# A minibinder for a bacterial DUF2058 domain-containing protein

Target, a DUF2058 domain-containing protein or one domain of it: MGNPFQDQLLKAGLVNKKQANKVKREKHLNRKQKKEDSSVQISSRAREEQAAQAERNRELNRKHAAEKLQREQKAQVKQLIEQNKLDRDDSGDPYHFVVQSKIERIFVSEEMTEQLSRGQLAIVKSGDGYEVVPAKVAQQIMSRDKNSVIAFHGSF

Starting binder, 77 residues: MKVRRLSPEESRKEKKEVAEKGGIDEEQLLSDDYVVYQVGDTVFLYNEDDGVAISYDDDGNVRIINDREFKRFLAAA

The predicted pose of the binder on its target:
Amino acid sequence: MGNPFQDQLLKAGLVNKKQANKVKREKHLNRKQKKEDSSVQISSRAREEQAAQAERNRELNRKHAAEKLQREQKAQVKQLIEQNKLDRDDSGDPYHFVVQSKIERIFVSEEMTEQLSRGQLAIVKSGDGYEVVPAKVAQQIMSRDKNSVIAFHGSF
Amino acid sequence: MKVRRLSPEESRKEKKEVAEKGGIDEEQLLSDDYVVYQVGDTVFLYNEDDGVAISYDDDGNVRIINDREFKRFLAAA
Repeated sequence: MGNPFQDQLLKAGLVNKKQANKVKREKHLNRKQKKEDSSVQISSRAREEQAAQAERNRELNRKHAAEKLQREQKAQVKQLIEQNKLDRDDSGDPYHFVVQSKIERIFVSEEMTEQLSRGQLAIVKSGDGYEVVPAKVAQQIMSRDKNSVIAFHGSF
Repeated sequence: MKVRRLSPEESRKEKKEVAEKGGIDEEQLLSDDYVVYQVGDTVFLYNEDDGVAISYDDDGNVRIINDREFKRFLAAA
């Protein structure tokens, strides 16, 4: 943070004009805490404490609003996946993709393999597993929580 | 089409490049479970036990395919 207390010293110092001007700014953080007019300082300190509390309350409210928004978006993503997930052929062929530097796989039909490779379908994370959704649905999911979209060829 | 198994030194180089470009853990690919083949102008890292092959697509990006796709590519080559 900037340190304006040296400037305050110049302006407020006992500037009875001359004498007090020079006090030197030396290491004034703690020493400058003693302000001159006690009546004014008491009122000013009370306002500063109220402003500090108001800022803490605003920051807490912003954090809570952000957490609520995130939970709402994750719930929307879950609903998008459940309403649009495609049935997969568990006896089909493995389709491989990379997650967190590891190769993972799901089993899909040959047709679904082609559609995934062409970017017509995408893989999304659902709980501890993966589901396949159409590309348009993947875009809707990505706008809410892009970390849920695992494999989507040709996406932004 | 000619298929050539790469030497150990050639294989290590290819495995490291593929891991970097594909965002895959290098230790996973450097294991002896991956055998490196040159097929024409293309290189494949093949793990028979897991049924996975790794190569580059026409744009130079890493592509992961299954055993069926790999064998079909070999047959068409």

The site centres on the target's β-strands, where Pro94, His96, Phe97, Val98 and Ile103 offer rings and nonpolar side chains. Around them lie the target's charged Asp93, Arg105 and Glu110, and a loop carrying Ser101.

At the start, binder Ile24, Val52 and Ile64 rest against these strands. Binder Gly23 and Asp25 hydrogen-bond to target Ser101, and binder Asn66 to the backbone of target Pro94. Binder Arg68 and Arg72 form salt bridges with target Asp93 and Glu110, respectively.

All structures and binding outcomes here are computed rather than measured. Each trial makes mutations in the parent, meaning the best binder design so far.

## The binder's fourth strand and the interface loops

Trial 1. Do Gln28→Tyr, Asp50→Glu and Gly51→Arg make the binder bind the target better?

Prediction: Yes, modelled binding goes up, and this variant becomes the parent. All three old residues only graze the target. Now Tyr28, in the binder's second helix, lies against target Ile103. Binder Glu50, in a loop, makes backbone hydrogen bonds to target His96 and Arg105 and a salt bridge to the latter. On the binder's fourth strand, Arg51 pairs with target Asp93 and leans on Pro94. Longer side chains seem to reach complementary partners, though the gain cannot be assigned to any one.

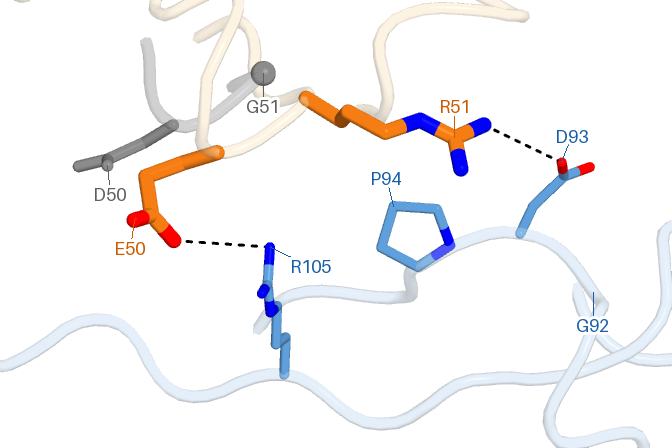
Asp50→Glu and Gly51→Arg, with old side chains in gray, new ones in orange, and target Gly92, Asp93, Pro94 and Arg105 in blue. Each close-up shows one of several predicted models, with close polar atoms joined by dashes; the text counts only contacts that most of the models share.

Trial 2. Relative to the parent, is the variant with Asp25→Glu, Val52→Pro and Arg72→Ile a tighter or a looser binder?

Prediction: Much looser in the model, so the parent stays. Binder Glu25 keeps the backbone bond to target Ser101, and Pro52 touches target Ile103 as well as His96, but Ile72 gives up the salt bridge to target Glu110. The binder shifts, losing Glu50's backbone bonds and Arg51's salt bridge. Proline has no backbone NH and suits strands poorly, so it may disturb these neighbours.

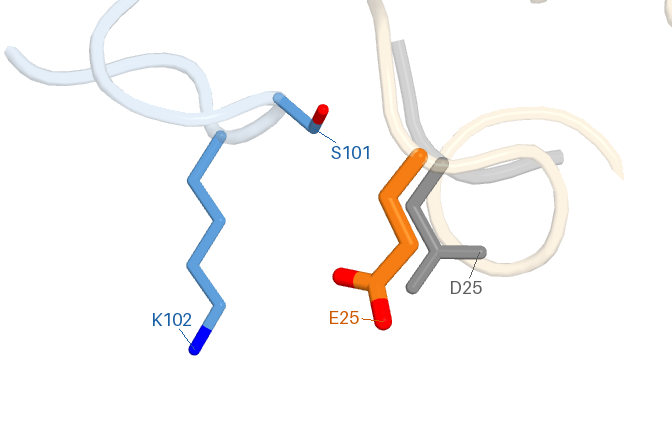
Asp25→Glu beside target Ser101 and Lys102.

Trial 3. Do Ile24→Thr and Val52→Leu strengthen binding?

Prediction: No, computed binding gets far weaker, and both are dropped. In the parent, loop residue Ile24 sits against target Val98 and Ile103, and Val52 against target His96. The variant cannot be placed reliably, so its contacts are unknown. A smaller, polar threonine plausibly suits the nonpolar patch less well, but the leucine could also contribute.

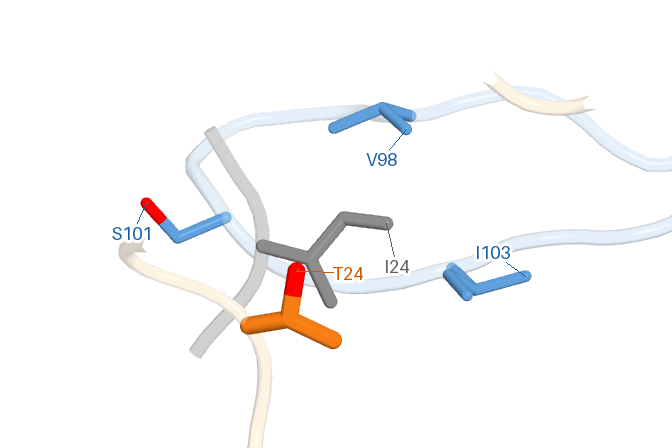
Ile24→Thr with target Val98, Ser101 and Ile103.

Trial 4. Does the variant with Glu50→Tyr and Arg51→His lose or gain affinity?

Prediction: It loses predicted affinity and is set aside. Binder Tyr50 keeps the backbone bonds, adds one to the backbone of target Ile103, and lies against target His96, Ile103 and Arg105. However, both positions lose their salt bridges, His51 only brushes the target, and binder Asn66 no longer rests on target Pro94. The added packing apparently fails to make up for those losses.

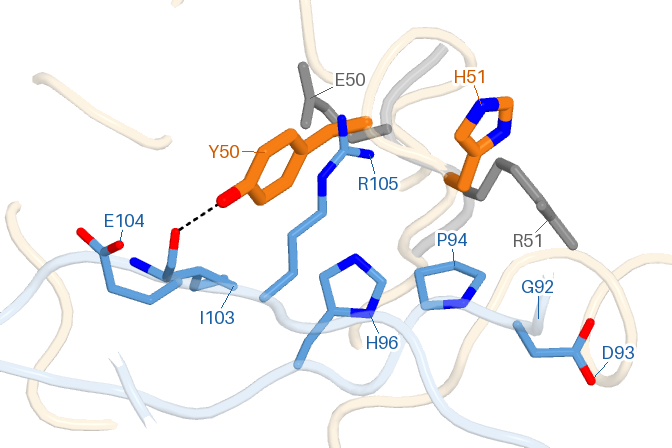
Glu50→Tyr and Arg51→His among target residues including Asp93, Pro94, His96, Ile103 and Arg105.

Trial 5. Are Glu50→Ile, Arg51→Met and Arg72→Phe a help, a hindrance or neither?

Prediction: A large hindrance to modelled binding, so the parent stands. Binder Ile50 keeps its backbone bonds and Met51 still meets target Pro94, while Phe72 finds no lasting partner. Salt bridges to target Arg105, Asp93 and Glu110 disappear, as do binder Ile24's packing and Asn66's hydrogen bond. The charged rim of the site seems poorly served by nonpolar replacements.

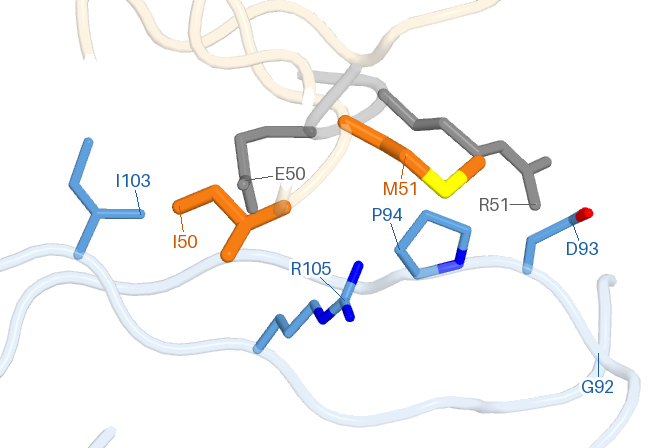
Glu50→Ile and Arg51→Met near target Asp93, Pro94, Ile103 and Arg105.

## The target's Ser101 loop and charged rim

Trial 6. What do Ile24→Glu, Tyr28→Arg and Arg72→Asn do to affinity?

Prediction: They are expected to lower it, and none is kept. Binder positions 24 and 28 lose their packing against target Ile103, position 24 also leaves target Val98, and Asn72 lacks the bridge to target Glu110. The binder moves, breaking its backbone bonds to target Ser101. Charged groups are costly to bury, which may explain the retreat from this nonpolar patch.

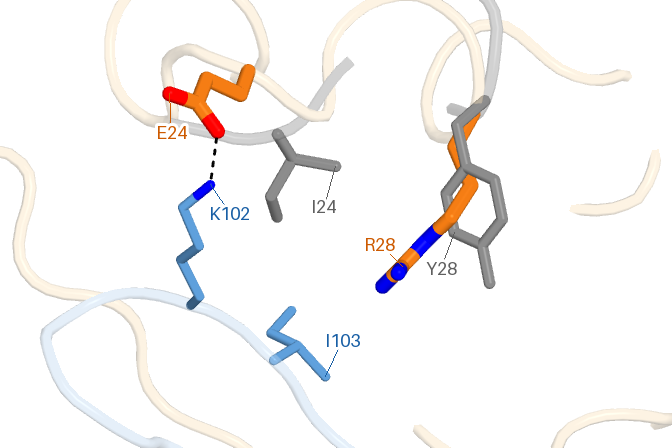
Ile24→Glu and Tyr28→Arg near target Lys102 and Ile103, with the old binder laid onto the new pose.

Trial 7. Does the design bind better with Ile24→Arg and Asn66→Asp?

Prediction: No, it is computed to bind worse, and the parent remains. Binder Arg24 leaves the nonpolar patch and only skims target Ser101. On the binder's fifth strand, Asp66 bonds to target Ser117 instead of Pro94. Again the binder shifts and loses its bonds to target Ser101. Variants with either charge at position 24 fare poorly, suggesting a need for a hydrophobic residue, although neither mutation is tested alone.

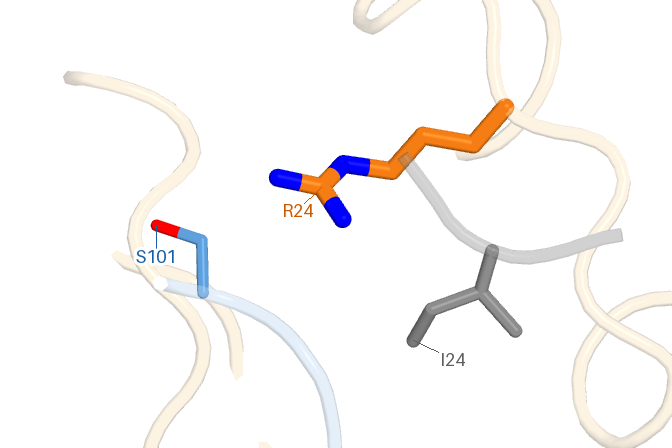
Arg24 from Ile24→Arg near target Ser101, with the old binder overlaid on the new pose.

Trial 8. Do Gly22→Asp, Asp25→Asn and Arg51→Lys give a tighter or a looser binder?

Prediction: A far looser one is expected, so it is discarded. In the parent, Gly22 grazes target Val98, Asp25 bonds to target Ser101, and Arg51 engages target Asp93 and Pro94. No trustworthy arrangement emerges for the variant, so contacts cannot explain the loss. Lysine may be a poor substitute for arginine's broad, flat tip, or aspartate may be unwelcome near target Val98.

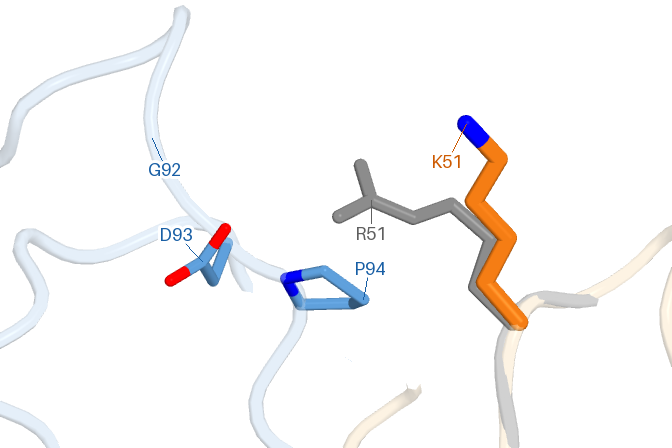
Arg51→Lys near target Gly92, Asp93 and Pro94, with the variant laid onto the parent's pose.

Trial 9. Is binding strengthened by Ile24→Glu, Glu50→Asp and Arg68→Trp?

Prediction: No, predicted binding is much weaker, and the parent is retained. The variant's position on the target is uncertain. The mutations put a charge at the binder's nonpolar position 24, shorten the side chain that reaches target Arg105, and remove an arginine that bridges target Asp93 and Glu110 in the parent. Any of these could contribute.

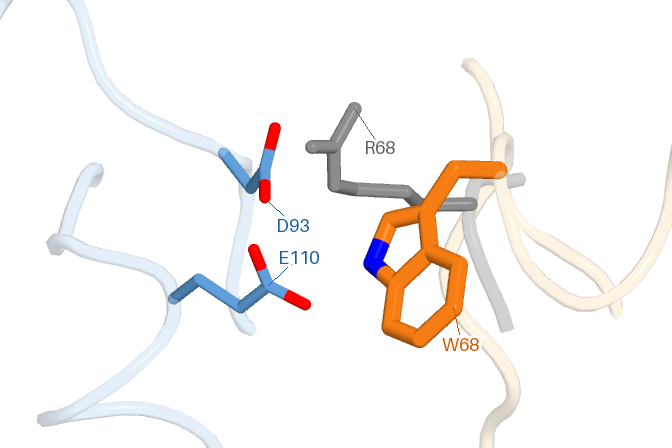
Arg68→Trp near target Asp93 and Glu110, with the variant superimposed on the parent's pose.

Trial 10. Is affinity gained or lost with Tyr28→Met, Arg51→Ile and Asn66→Lys?

Prediction: A great deal of computed affinity is lost, and the variant goes no further. Binder Met28 still meets target Ile103. Ile51, however, gives up target Asp93 and Pro94, and Lys66 leaves target Pro94 for Thr113. Losing hold of that end of the target strand is a likely cause.

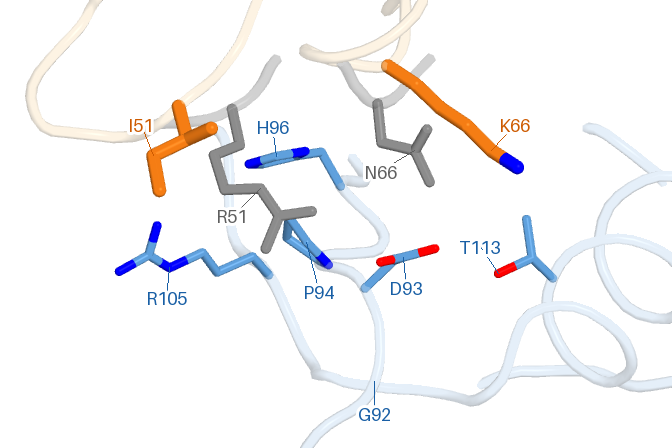
Arg51→Ile and Asn66→Lys with target residues including Asp93, Pro94, His96 and Thr113.

## The target strand from Asp93 to Val98

Trial 11. What is the verdict on Lys2→Pro with Ile64→Phe: help, hindrance or neither?

Prediction: A help to modelled binding, and this is the new parent. On the binder's fifth strand, Ile64 touches target His96 and Ile103, whereas Phe64 also reaches Phe97 and Val98. Binder Asn66 loses its hydrogen bond to target Pro94. Position 2 has no stable contact before or after, so the ring's wider coverage is the likelier explanation, though it is not tested alone.

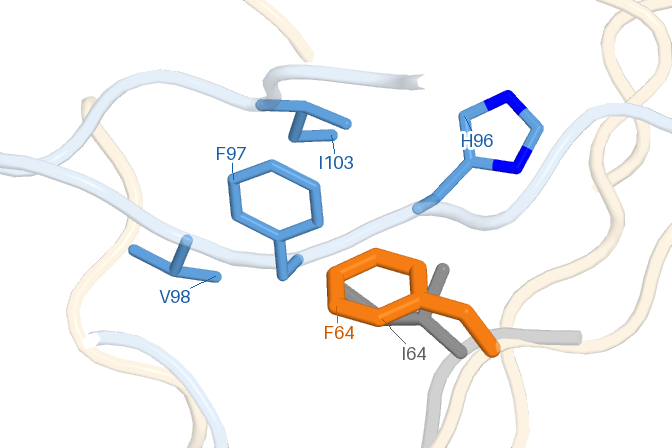
Ile64→Phe with target His96, Phe97, Val98 and Ile103.

Trial 12. How do Arg51→Gly and Glu69→Phe affect affinity?

Prediction: They lower it sharply in the model and are dropped. Glycine has no side chain to pair with target Asp93 or cover Pro94, and binder Asn66 also slips off that proline. Binder position 69 loses only a faint touch on target Thr113. This points toward the missing arginine, perhaps compounded by glycine loosening the strand.

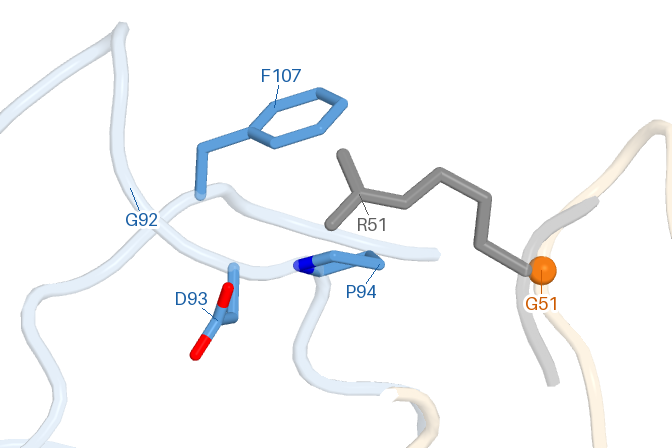
Arg51→Gly with target Gly92, Asp93, Pro94 and Phe107.

## The interface margins and target His96

Trial 13. Do Glu20→Arg, Asp32→Phe and Val39→Ile improve binding?

Prediction: Yes, predicted binding rises, and all three pass into the parent. They sit in the binder's first helix, a loop and its second strand, respectively, and none holds a target contact before or after. Binder Glu50 even loses its salt bridge to target Arg105. The contacts do not explain this gain.

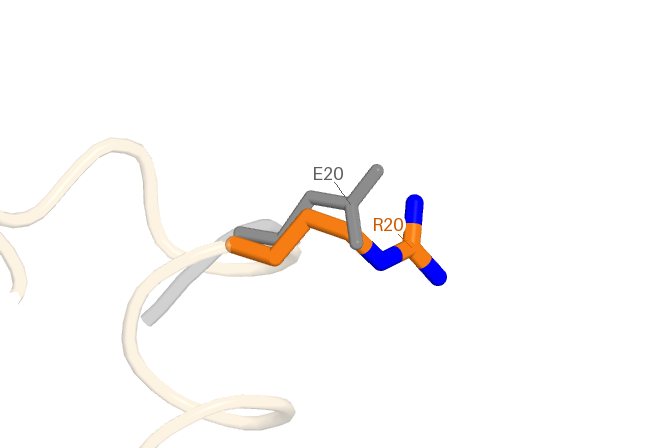
Glu20→Arg, with no target residue close enough to draw.

Trial 14. Is the binder tighter or looser with Gly22→Leu, Glu69→Leu and Lys71→Leu?

Prediction: Looser, as computed, so the parent is unchanged. Binder Leu22, like the glycine, only grazes target Val98, and positions 69 and 71 in the third helix remain without stable contacts. Binder Ile24 gains a contact with target Ser101, which does not account for the decline. Replacing charged helix residues with leucines might affect the binder itself.

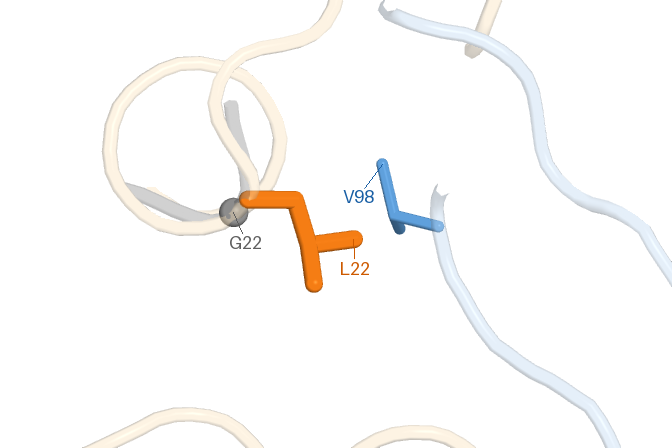
Gly22→Leu beside target Val98.

Trial 15. Do Glu17→Ile and Asp25→Glu strengthen binding?

Prediction: No, expected binding stays about the same, and the parent is kept. Binder position 17 has no lasting contact either way, and Glu25 preserves the bond to target Ser101. That bond joins two backbones, which may be why a longer side chain is tolerated. This suggests that the loss in trial 2 owes more to its other mutations.

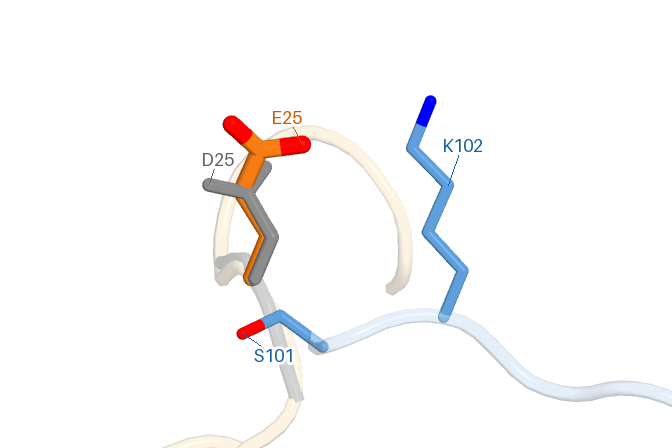
Asp25→Glu next to target Ser101 and Lys102.

Trial 16. Does the variant with Gly22→Leu and Val52→Phe gain or lose affinity?

Prediction: Neither, as modelled affinity roughly matches that of the parent, which stays. Binder Leu22 now settles against target Val98, and Phe52 lies on target His96 as valine does. Binder Ile24 and Phe32 add packing and Glu50 regains its salt bridge, but backbone bonds from Asp25 to target Ser101 and from Glu50 to target Arg105 are lost. These gains and losses may cancel.

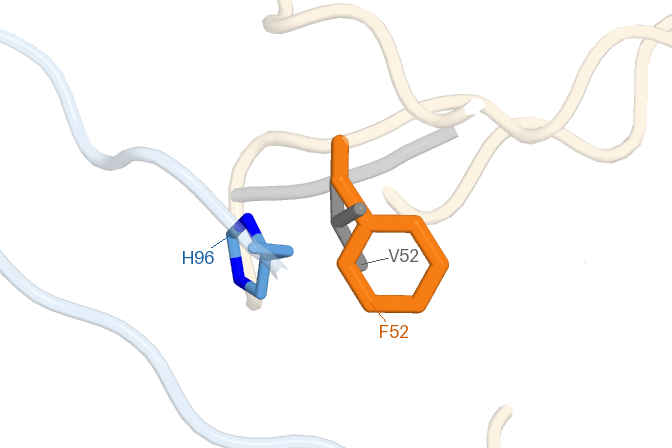
Val52→Phe beside target His96.

## The whole interface

The best design comes from trial 13: MPVRRLSPEESRKEKKEVARKGGIDEEYLLSFDYVVYQIGDTVFLYNEDERVAISYDDDGNVRFINDREFKRFLAAA

It carries Lys2→Pro, Glu20→Arg, Gln28→Tyr, Asp32→Phe, Val39→Ile, Asp50→Glu, Gly51→Arg and Ile64→Phe. It is predicted to bind far better than the start, with a confidently modelled interface.

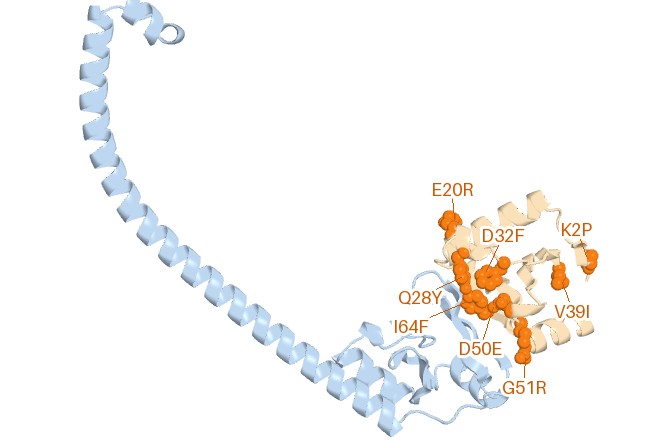
The final complex, with the target in pale blue, the binder in pale orange, and side chains that differ from the start as orange spheres.

What does this target want from a binder?

The predictions favor nonpolar cover for its strands. Binder Phe64 spans target His96, Phe97, Val98 and Ile103, flanked by binder Ile24, Tyr28 and Val52, with phenylalanine apparently tolerated at 52. Backbone hydrogen bonds secure the edges, from binder Gly23 and Asp25 to target Ser101 and from binder Glu50 to target His96 and Arg105.

They also favor arginine at binder positions 51, 68 and 72. Every variant replacing one fares worse, though always alongside other mutations. In the final model, Arg68 pairs with target Asp93 and Arg72 with target Glu110, while Arg51 and Asn66 rest on target Pro94. The earlier salt bridges of binder Glu50 and Arg51 are absent there, so charge pairing alone may not explain those positions.

The predictions argue against polar or charged residues at binder position 24, proline at 52, and trading the interface arginines for nonpolar side chains.